# Substitutions in an antibody Fv against a bacterial repeat domain

The target comes from a bacterial repeat domain-containing protein of a Verrucomicrobiota bacterium. Its modelled binding site spans several β-strands and their neighbouring loops.

Target sequence: MWLNWSDSGAISHTVAPTTNKTYTATFKTQYHLTMTHGTGGTVSPMSGWKNGGTAISISAMPASGFSFTNWNGSGTGSYSGSNNPASITMGGPITETATFTHN

Starting antibody Fv: VH: EVKLEESGGGLVQAGGSMKLSCVASGFTFSVKKMNWVRQSPEKGLEWVAEILDQNQNYATHYAESVKGRFSISRDDSRSTVYLQMNNLRAEDTGIYYCTRHEYDGSKMKYYWGQGTSVTVSS VL: DIVLTQSPASLAVSPGQRATISCRPSESLDGGFFYYLNWFQQKPGQPPKLLIYAASKLESGVPARFTGSGSGTDFSLNIHPMEEDDIAMYFCQQTQYAPYTFGGGTKLEIK

This is the structural model for those sequences.
């Protein structure tokens, strides 16, 4: 089984054409989510490939003595602002960075 | 004190329409996403829809079982979220809850209304 | 969709003893620094009430006899010691990916 995980790609399913049957290919696009954070906390979920069009909850967890400040997002469907959790929708490659400040 | 109060339920025939409302108080409504969750004896708890706040352009997401038939909306000036339900089916019968969840620092807060009952007769 | 398989469907426990309820997601939940896995208690005629969030964190006002644990595809709710006030339905929920699915529920009774 061959799979394509590019920005423009879709999941390709190759079948052996040994009959006169009609074969229908179904494509499923994935985009990469990059999750990063500054000093003073961590983020969830982990970075990785996500199905296109998927709504994903992102969260920042401040360490003791810190407060969450904001997300700085880039890419189609990203979020920038102070919501926590926030929702993103995978419309392309997304990077989300959480910032924290010391109390 | 956070309060979520649903209304608009009742008896409706299959194929019919109904609009539910949820009036919120005790928090800044315009900056919070809102959800509908339903409960029936046969299917248990089932998330139905969400609507995000203005900062996320009021984006909506739906459970597959209601996509194309239900529409979630909100009026921030009235602190109200709505669920327009069209082409209703017997399997849509249940108690419909308005819900909100958020992290407040490192703590989760999850709020439920008391629910409004929807019965779809055949 | 992430299916949450909850077991058992029904459980009877003597007062003072331990009740254990399992929740198994069909896909591993992301295991960053916490999991988007919640536990709810529901009594008749009432909406669900949050007990545990992030798999193991106790909600404010919930007694310490409730504990949550687990990771990935295997989570549990533990009640010890069991009290009569704990008779209820219990549900797990994941909130990582829409749709935010629930487990089928566990009815907890006094033995």
């Amino acid at each position: 089984m061959w799979l394509n995980w590019s920005d423009s790609g879709a999941i390709s399913h190759t079948v052996a054409p040994t009959t006169n049957k009609t074969y229908t290919a179904t494509f499923k696009t994935q985009y990469h989510l990059t999750m990063t954070h500054g000093t003073g906390g961590t983020v969830s979920p982990m970075s990785g490939w996500k199905n296109g069009g998927t709504a994903i909850s992102i969260s920042a967890m401040p360490a003791s003595g810190f407060s969450f400040t904001n997300w700085n997002g880039s890419g189609t469907g990203s979020y920038s602002g102070s919501n926590n959790p926030a929702s993103i929708t995978m419309g392309g490659p997304i990077t989300e960075t959480a910032t924290f400040t010391h109390n | 004190e956070v309060k979520l109060e649903e209304s608009g339920g009742g008896l409706v025939q299959a194929g019919g329409s109904m609009k539910l409302s949820c009036v919120a108080s005790g928090f800044t409504f315009s900056v919070k996403k809102m959800n509908w969750v339903r409960q029936s004896p046969e299917k248990g708890l089932e998330w139905v829809a969400e609507i995000l706040d203005q900062n996320q352009n009021y984006a909506t997401h739906y459970a597959e079982s209601v996509k194309g038939r239900f529409s979630i909306s909100r009026d921030d000036s009235r602190s109200t979220v709505y669920l327009q339900m069209n082409n209703l089916r017997a399997e849509d019968t249940g108690i419909y809850y308005c819900t909100r969840h958020e992290y407040d620092g490192s703590k989760m807060k999850y709020y439920w209304g008391q629910g409004t009952s929807v019965t779809v007769s055949s | 969709d992430i299916v949450l398989t909850q077991s058992p469907a029904s459980l009877a426990v003597s007062p003072g003893q331990r009740a254990t309820i399992s929740c198994r997601p069909s896909e591993s939940l992301d295991g960053g620094f916490f999991y988007y896995l919640n536990w709810f208690q529901q009594k008749p005629g009432q909406p669900p009430k949050l007990l545990i969030y992030a798999a193991s964190k106790l909600e404010s006002g919930v007694p310490a006899r409730f504990t949550g644990s687990g990771s990935g595809t295997d989570f549990s709710l533990n009640i010890h010691p069991m009290e009569e006030d704990d008779i209820a339905m219990y549900f797990c929920q994941q909130t990582q990916y829409a749709p935010y699915t629930f487990g089928g529920g566990t009815k907890l009774e006094i033995k």

The structures and binding outcomes here are all predictions, with no experimental measurements behind them. Numbering runs sequentially along each chain rather than by an antibody scheme. Binder residues are marked VH or VL.

At the start, VL CDR-L1 lies across target Thr42, Ser44 and Met61 and reaches Lys50, while CDR-L3 pairs with the backbone of target Ala55 and Ser57. VH covers the region around target Tyr79, Asn83, Pro85 and Ser87. Each step makes one substitution in the parent sequence, the best design so far.

## The heavy-chain loops and CDR-L1

Step 1. In comparison to the parent sequence, the binder carrying VH Asp53→Ala shows essentially no change in predicted affinity. The aspartate hydrogen-bonds to target Asn83, whereas alanine makes no lasting contact. That bond appears dispensable here, and the parent sequence stays as it is.

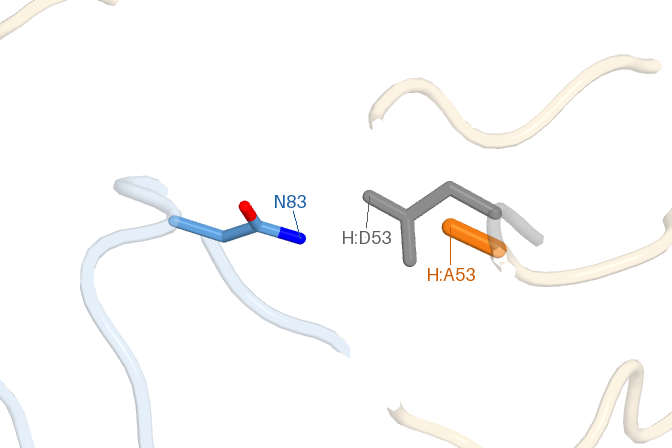
VH Asp53→Ala beside target Asn83, with the old side chain in gray, the new one in orange and target residues in blue. Here and below, any dashes link polar atoms that lie close in one sampled model; only those that persist from model to model count as bonds in the text.

Step 2. VL Phe33→Asn is predicted to make the Fv a much tighter binder, and it is carried forward. The phenyl ring rests against target Thr42 and Met61, while asparagine has no stable partner in this model. Elsewhere, VH Asn55, Gln56 and Glu102 gain contacts with target Asn83, Ser87 and Pro85 respectively, and VH His61 and Tyr103 lose hydrogen bonds. A smaller, polar residue may let the Fv settle more favorably, but the local contacts do not explain so large a gain.

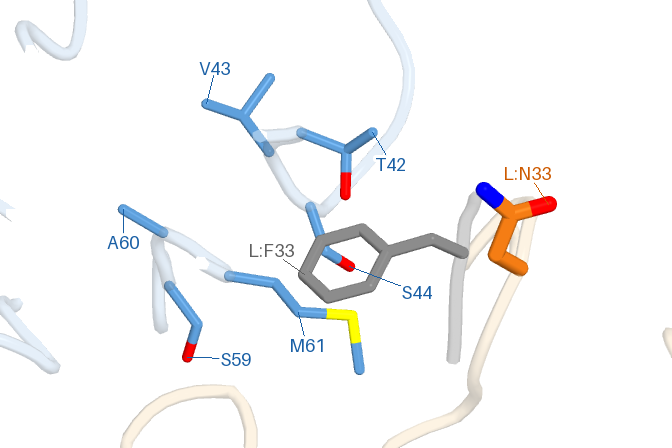
VL Phe33→Asn near target Thr42, Val43, Ser44 and Met61.

Step 3. Swapped into the parent sequence, VH Asn55→Asp leaves predicted binding about the same and is not kept. A hydrogen bond to target Asn83 gives way to one with Tyr79, and the aspartate packs against both residues. This looks like an even trade between side chains of similar shape.

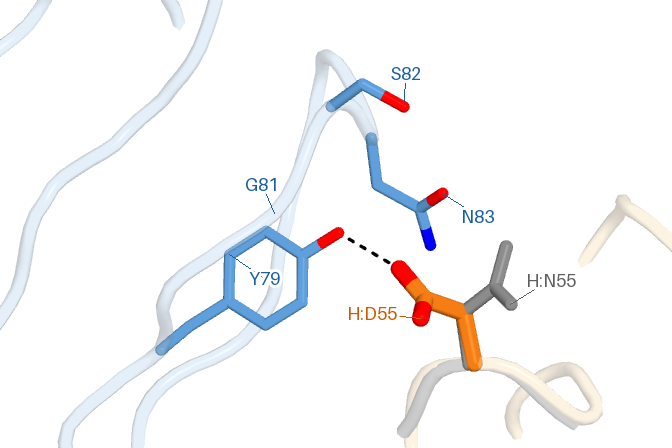
VH Asn55→Asp with target Tyr79, Gly81, Ser82 and Asn83.

Step 4. Compared with the parent sequence, the binder carrying VH Glu102→Ala shows a loss of predicted affinity. Glutamate lies against target Pro85, but alanine only grazes Asn84 and Pro85. The pose shifts: VH Tyr103 regains its backbone bond to target Asn84, while VH Asn55 and VL Asp30 each lose a hydrogen bond. The longer side chain may help set the docking angle, and it stays.

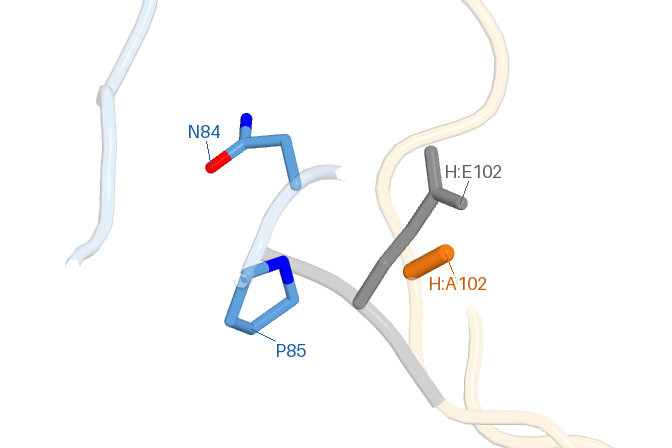
VH Glu102→Ala near target Asn84 and Pro85, with the old binder laid onto the new pose.

Step 5. VL Phe34→Val is expected to make the binder neither tighter nor looser, so phenylalanine remains. Its ring covers target Ser44 and Met61, whereas valine holds no steady contact. VL Asp30 also loses its salt bridge to target Lys50 and its backbone bond to Met46. The contacts do not reveal why these losses cost so little.

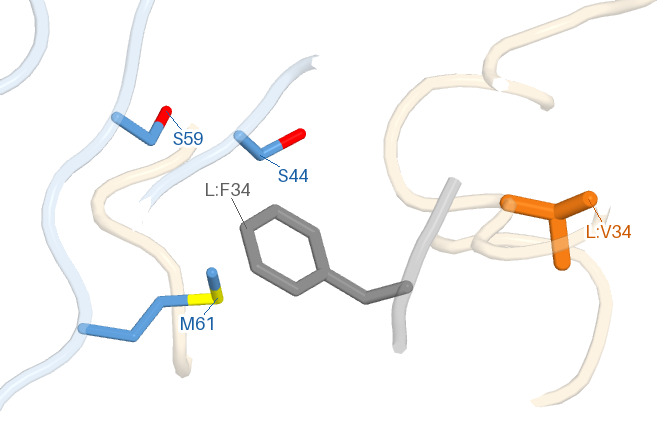
VL Phe34→Val with target Ser44, Ser59 and Met61.

Step 6. Placed in the parent sequence, VL Gly31→Leu severely impairs predicted binding and is dropped. Glycine only brushes target Ser44 and Met46, and with leucine the complex cannot be modelled reliably. The loop may lack room for a branched side chain, or may need backbone angles that glycine adopts most easily.

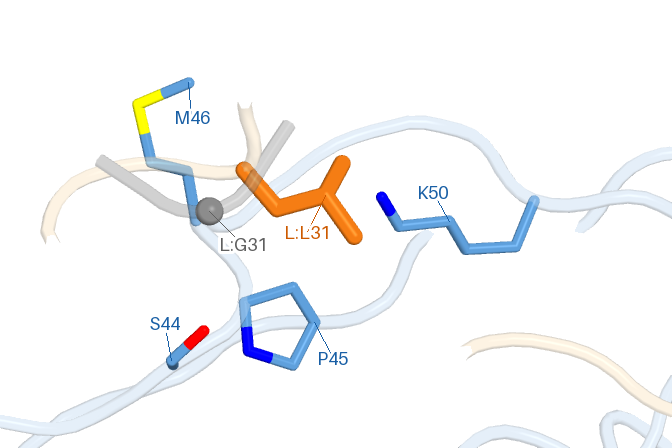
VL Gly31→Leu near target Ser44, Pro45, Met46 and Lys50.

Step 7. Relative to the parent sequence, the binder carrying VH Asp53→Phe shows a large loss of predicted affinity. Aspartate hydrogen-bonds to target Asn83, while the phenylalanine variant finds no dependable docking arrangement and is set aside. Since alanine is tolerated in step 1, the bulky ring is a likelier cause than the missing bond.

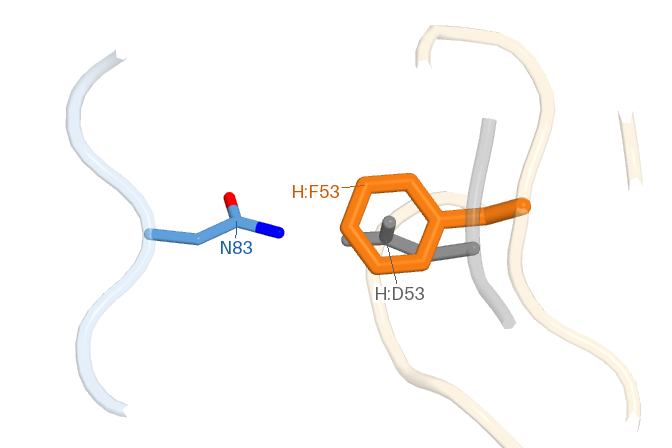
VH Asp53→Phe beside target Asn83, with the variant laid onto the earlier design's pose.

Step 8. VL Asp30→Thr is predicted to make the Fv a far looser binder, so aspartate stays. It forms a salt bridge with target Lys50 and a backbone bond with Met46, whereas threonine merely skims Pro45. Several VH contacts also rearrange. A negative charge plausibly suits the nearby lysine, but step 5 loses both interactions without penalty, so they cannot be the whole explanation.

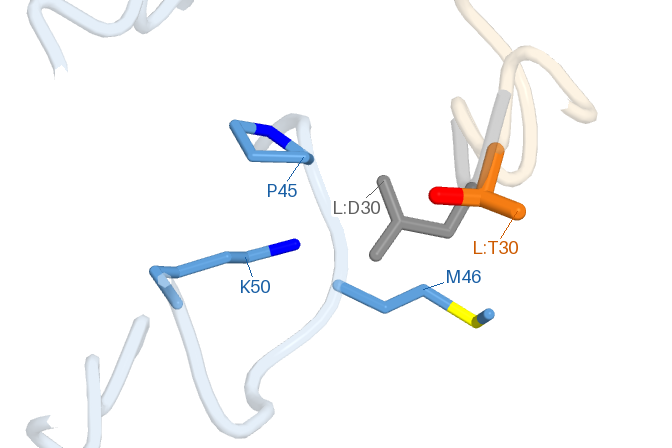
VL Asp30→Thr with target Pro45, Met46 and Lys50.

## CDR-L3 and the flanks of the site

Step 9. Swapped into the parent sequence, VL Gln96→Tyr boosts predicted binding and is carried forward. Both residues touch target Pro45 and pair with the Ser57 backbone. Tyrosine gives up glutamine's additional bond to that backbone and adds packing against target Ile56, suggesting that this nonpolar patch prefers a more hydrophobic partner. Across the interface, VH Val31 and Lys32 replace VH Asn55 in bonding to target Asn83, and VH Gln56 reaches the target Ser78 backbone.

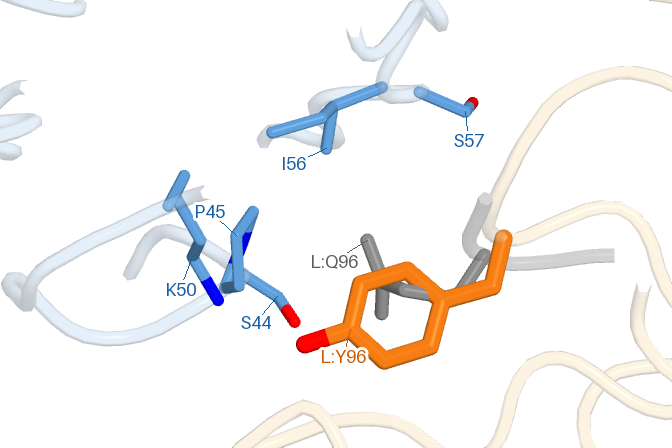
VL Gln96→Tyr among target Pro45, Lys50, Ile56 and Ser57.

Step 10. Against the parent sequence, the binder carrying VH Lys32→Asn shows a steep loss of predicted affinity and is discarded. Lysine hydrogen-bonds to target Asn83, which the shorter asparagine scarcely reaches. New contacts from VH Tyr103 and VL Thr95 do not compensate. Lysine's length or charge may matter beyond that single bond.

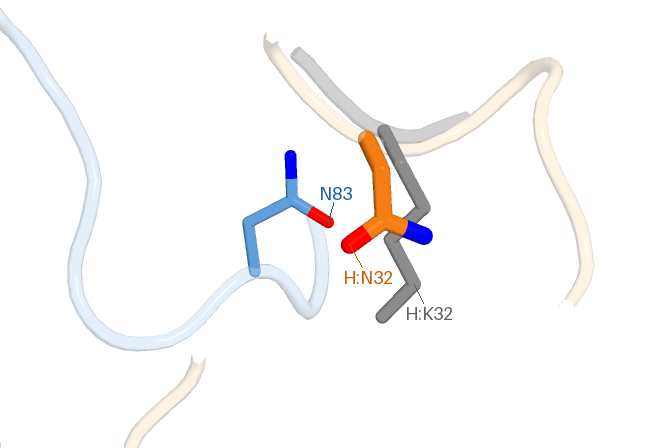
VH Lys32→Asn beside target Asn83.

Step 11. VL Asn33→Asp is expected to make the binder much looser, and asparagine is retained. In the current parent sequence it sits against target Thr42 and hydrogen-bonds to the Val43 backbone, while aspartate keeps only a glancing contact with Thr42. Nearby, VL Gly31 loses its backbone bond to target Met46. The two side chains are nearly the same size, so the likely problem is exchanging a hydrogen-bond donor for a negative charge.

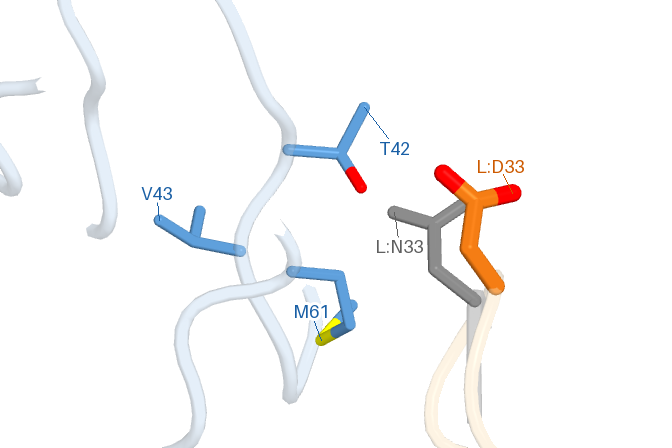
VL Asn33→Asp with target Thr42, Val43 and Met61.

Step 12. Introduced into the parent sequence, VH Gln56→Asp impairs predicted binding and is not kept. Aspartate preserves the packing against target Tyr79 but loses glutamine's bonds to the Ser78 and Ser87 backbones. VH Val31 and Lys32 also release target Asn83, although new bonds form elsewhere to target Tyr79 and Ser87. Bridging two stretches of backbone probably calls for glutamine's longer reach and its amide.

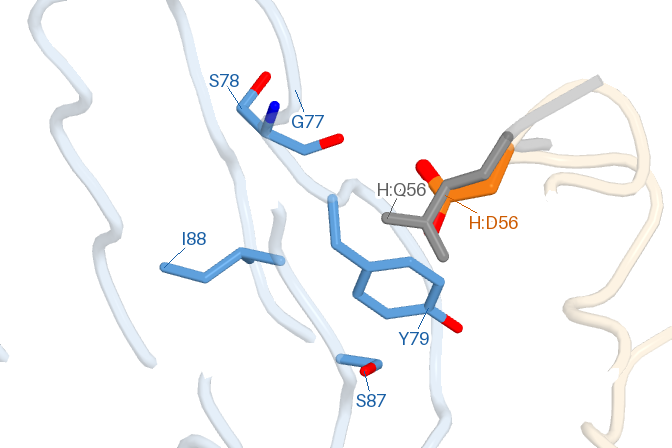
VH Gln56→Asp among target Ser78, Tyr79 and Ser87.

## Around the target's Asn83–Pro85 loop and Pro45

Step 13. In comparison to the parent sequence, the binder carrying VH Tyr103→Phe shows a gain in predicted affinity and becomes the new parent. Both residues pack against target Asn84 and Pro85 and make the same backbone bond to Asn84, so the contacts do not explain the gain. One possibility is that removing the hydroxyl avoids the cost of partly burying a polar group.

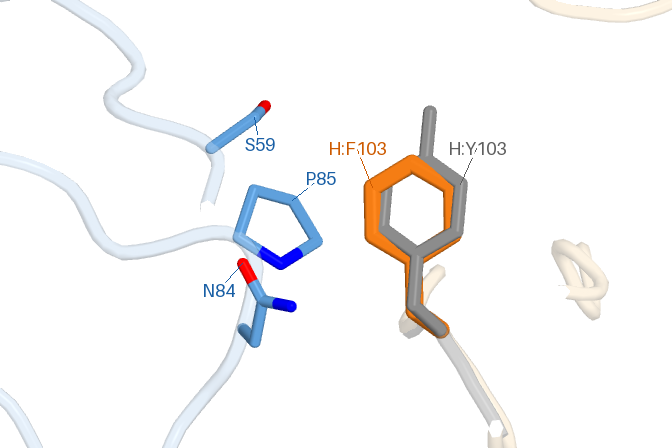
VH Tyr103→Phe with target Ser59, Asn84 and Pro85.

Step 14. VH Gln54→Lys is predicted to make the binder neither tighter nor looser, and glutamine stays. Neither residue engages the target consistently, which probably explains why the added charge matters little.

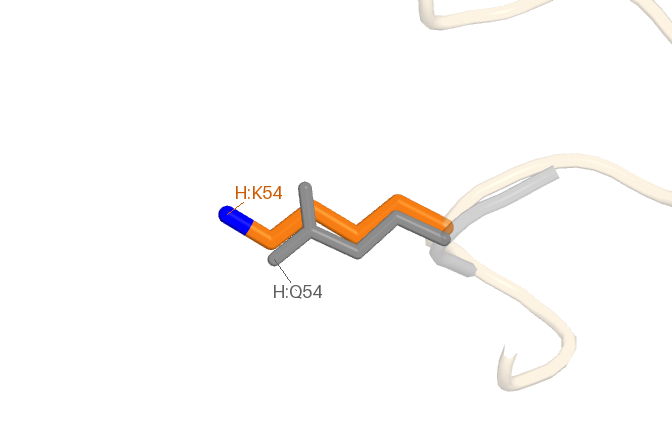
VH Gln54→Lys, with no target residue close enough to be drawn.

Step 15. Swapped into the parent sequence, VH Val31→Asn does not appreciably alter predicted binding and is not adopted. This position bonds to target Asn83 through its backbone, which either residue can supply. VH Lys32 loses its own bond to target Asn83 without evident cost, suggesting that this bond alone does not account for step 10.

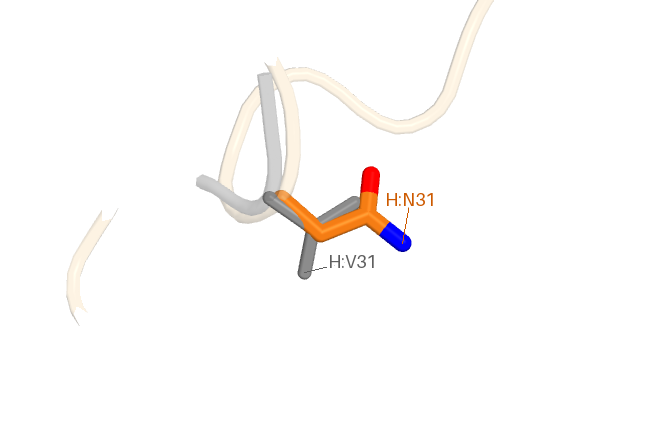
VH Val31→Asn, shown without target residues.

Step 16. Compared with the parent sequence, the binder carrying VL Tyr96→Leu shows about the same predicted affinity, so tyrosine remains. Leucine keeps the contact with target Pro45 and the backbone bond to Ser57 but no longer packs against Ile56. VL Asn33 and Phe34 gain backbone bonds to target Ser44 as VL Tyr36 loses a bond to it. Hydrophobic character may therefore matter more here than an aromatic ring or the Ile56 contact itself.

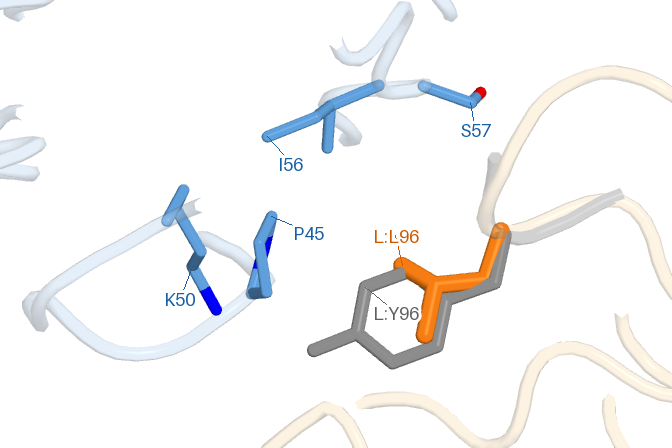
VL Tyr96→Leu among target Pro45, Lys50, Ile56 and Ser57.

## The whole interface

The best design carries VL Phe33→Asn/VL Gln96→Tyr/VH Tyr103→Phe. It is predicted to bind far better than the starting Fv, and its interface is modelled with confidence.

Final sequence: VH: EVKLEESGGGLVQAGGSMKLSCVASGFTFSVKKMNWVRQSPEKGLEWVAEILDQNQNYATHYAESVKGRFSISRDDSRSTVYLQMNNLRAEDTGIYYCTRHEFDGSKMKYYWGQGTSVTVSS VL: DIVLTQSPASLAVSPGQRATISCRPSESLDGGNFYYLNWFQQKPGQPPKLLIYAASKLESGVPARFTGSGSGTDFSLNIHPMEEDDIAMYFCQQTYYAPYTFGGGTKLEIK

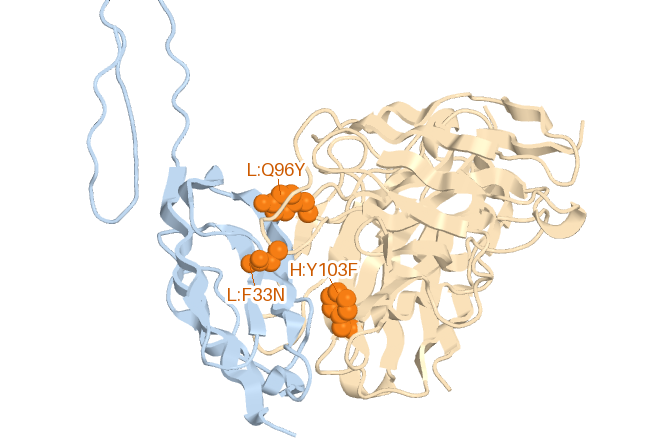
The final complex, with the target in pale blue, the binder in pale orange and the side chains that differ from the start as orange spheres.

The predictions favor a binder that hydrogen-bonds to this target's exposed backbone. VL Gly31, Tyr96 and Ala98 pair with target Met46, Ser57 and Ala55 respectively, and VH Phe103 pairs with target Asn84. Beside the target's prolines they favor hydrophobic side chains: tyrosine or leucine at VL 96 against Pro45, and phenylalanine over tyrosine at VH 103 against Pro85.

In CDR-L1, the preferred residues are aspartate at VL 30, glycine at VL 31 and neutral asparagine at VL 33. In VH, the long polar side chains of Lys32, Gln56 and Glu102 each fare better than the shorter replacement tried. VH 31, 54 and 55 and VL 34 tolerate the substitutions tested, while other contact residues, including VL Tyr36 and VH His61, remain untested.

The predictions argue against bulk at VL 31 or VH 53, phenylalanine or aspartate at VL 33, and threonine at VL 30. They also show that a visible contact is an uncertain guide to a residue's value, since some disappear at no predicted cost and a design can improve with its contacts unchanged.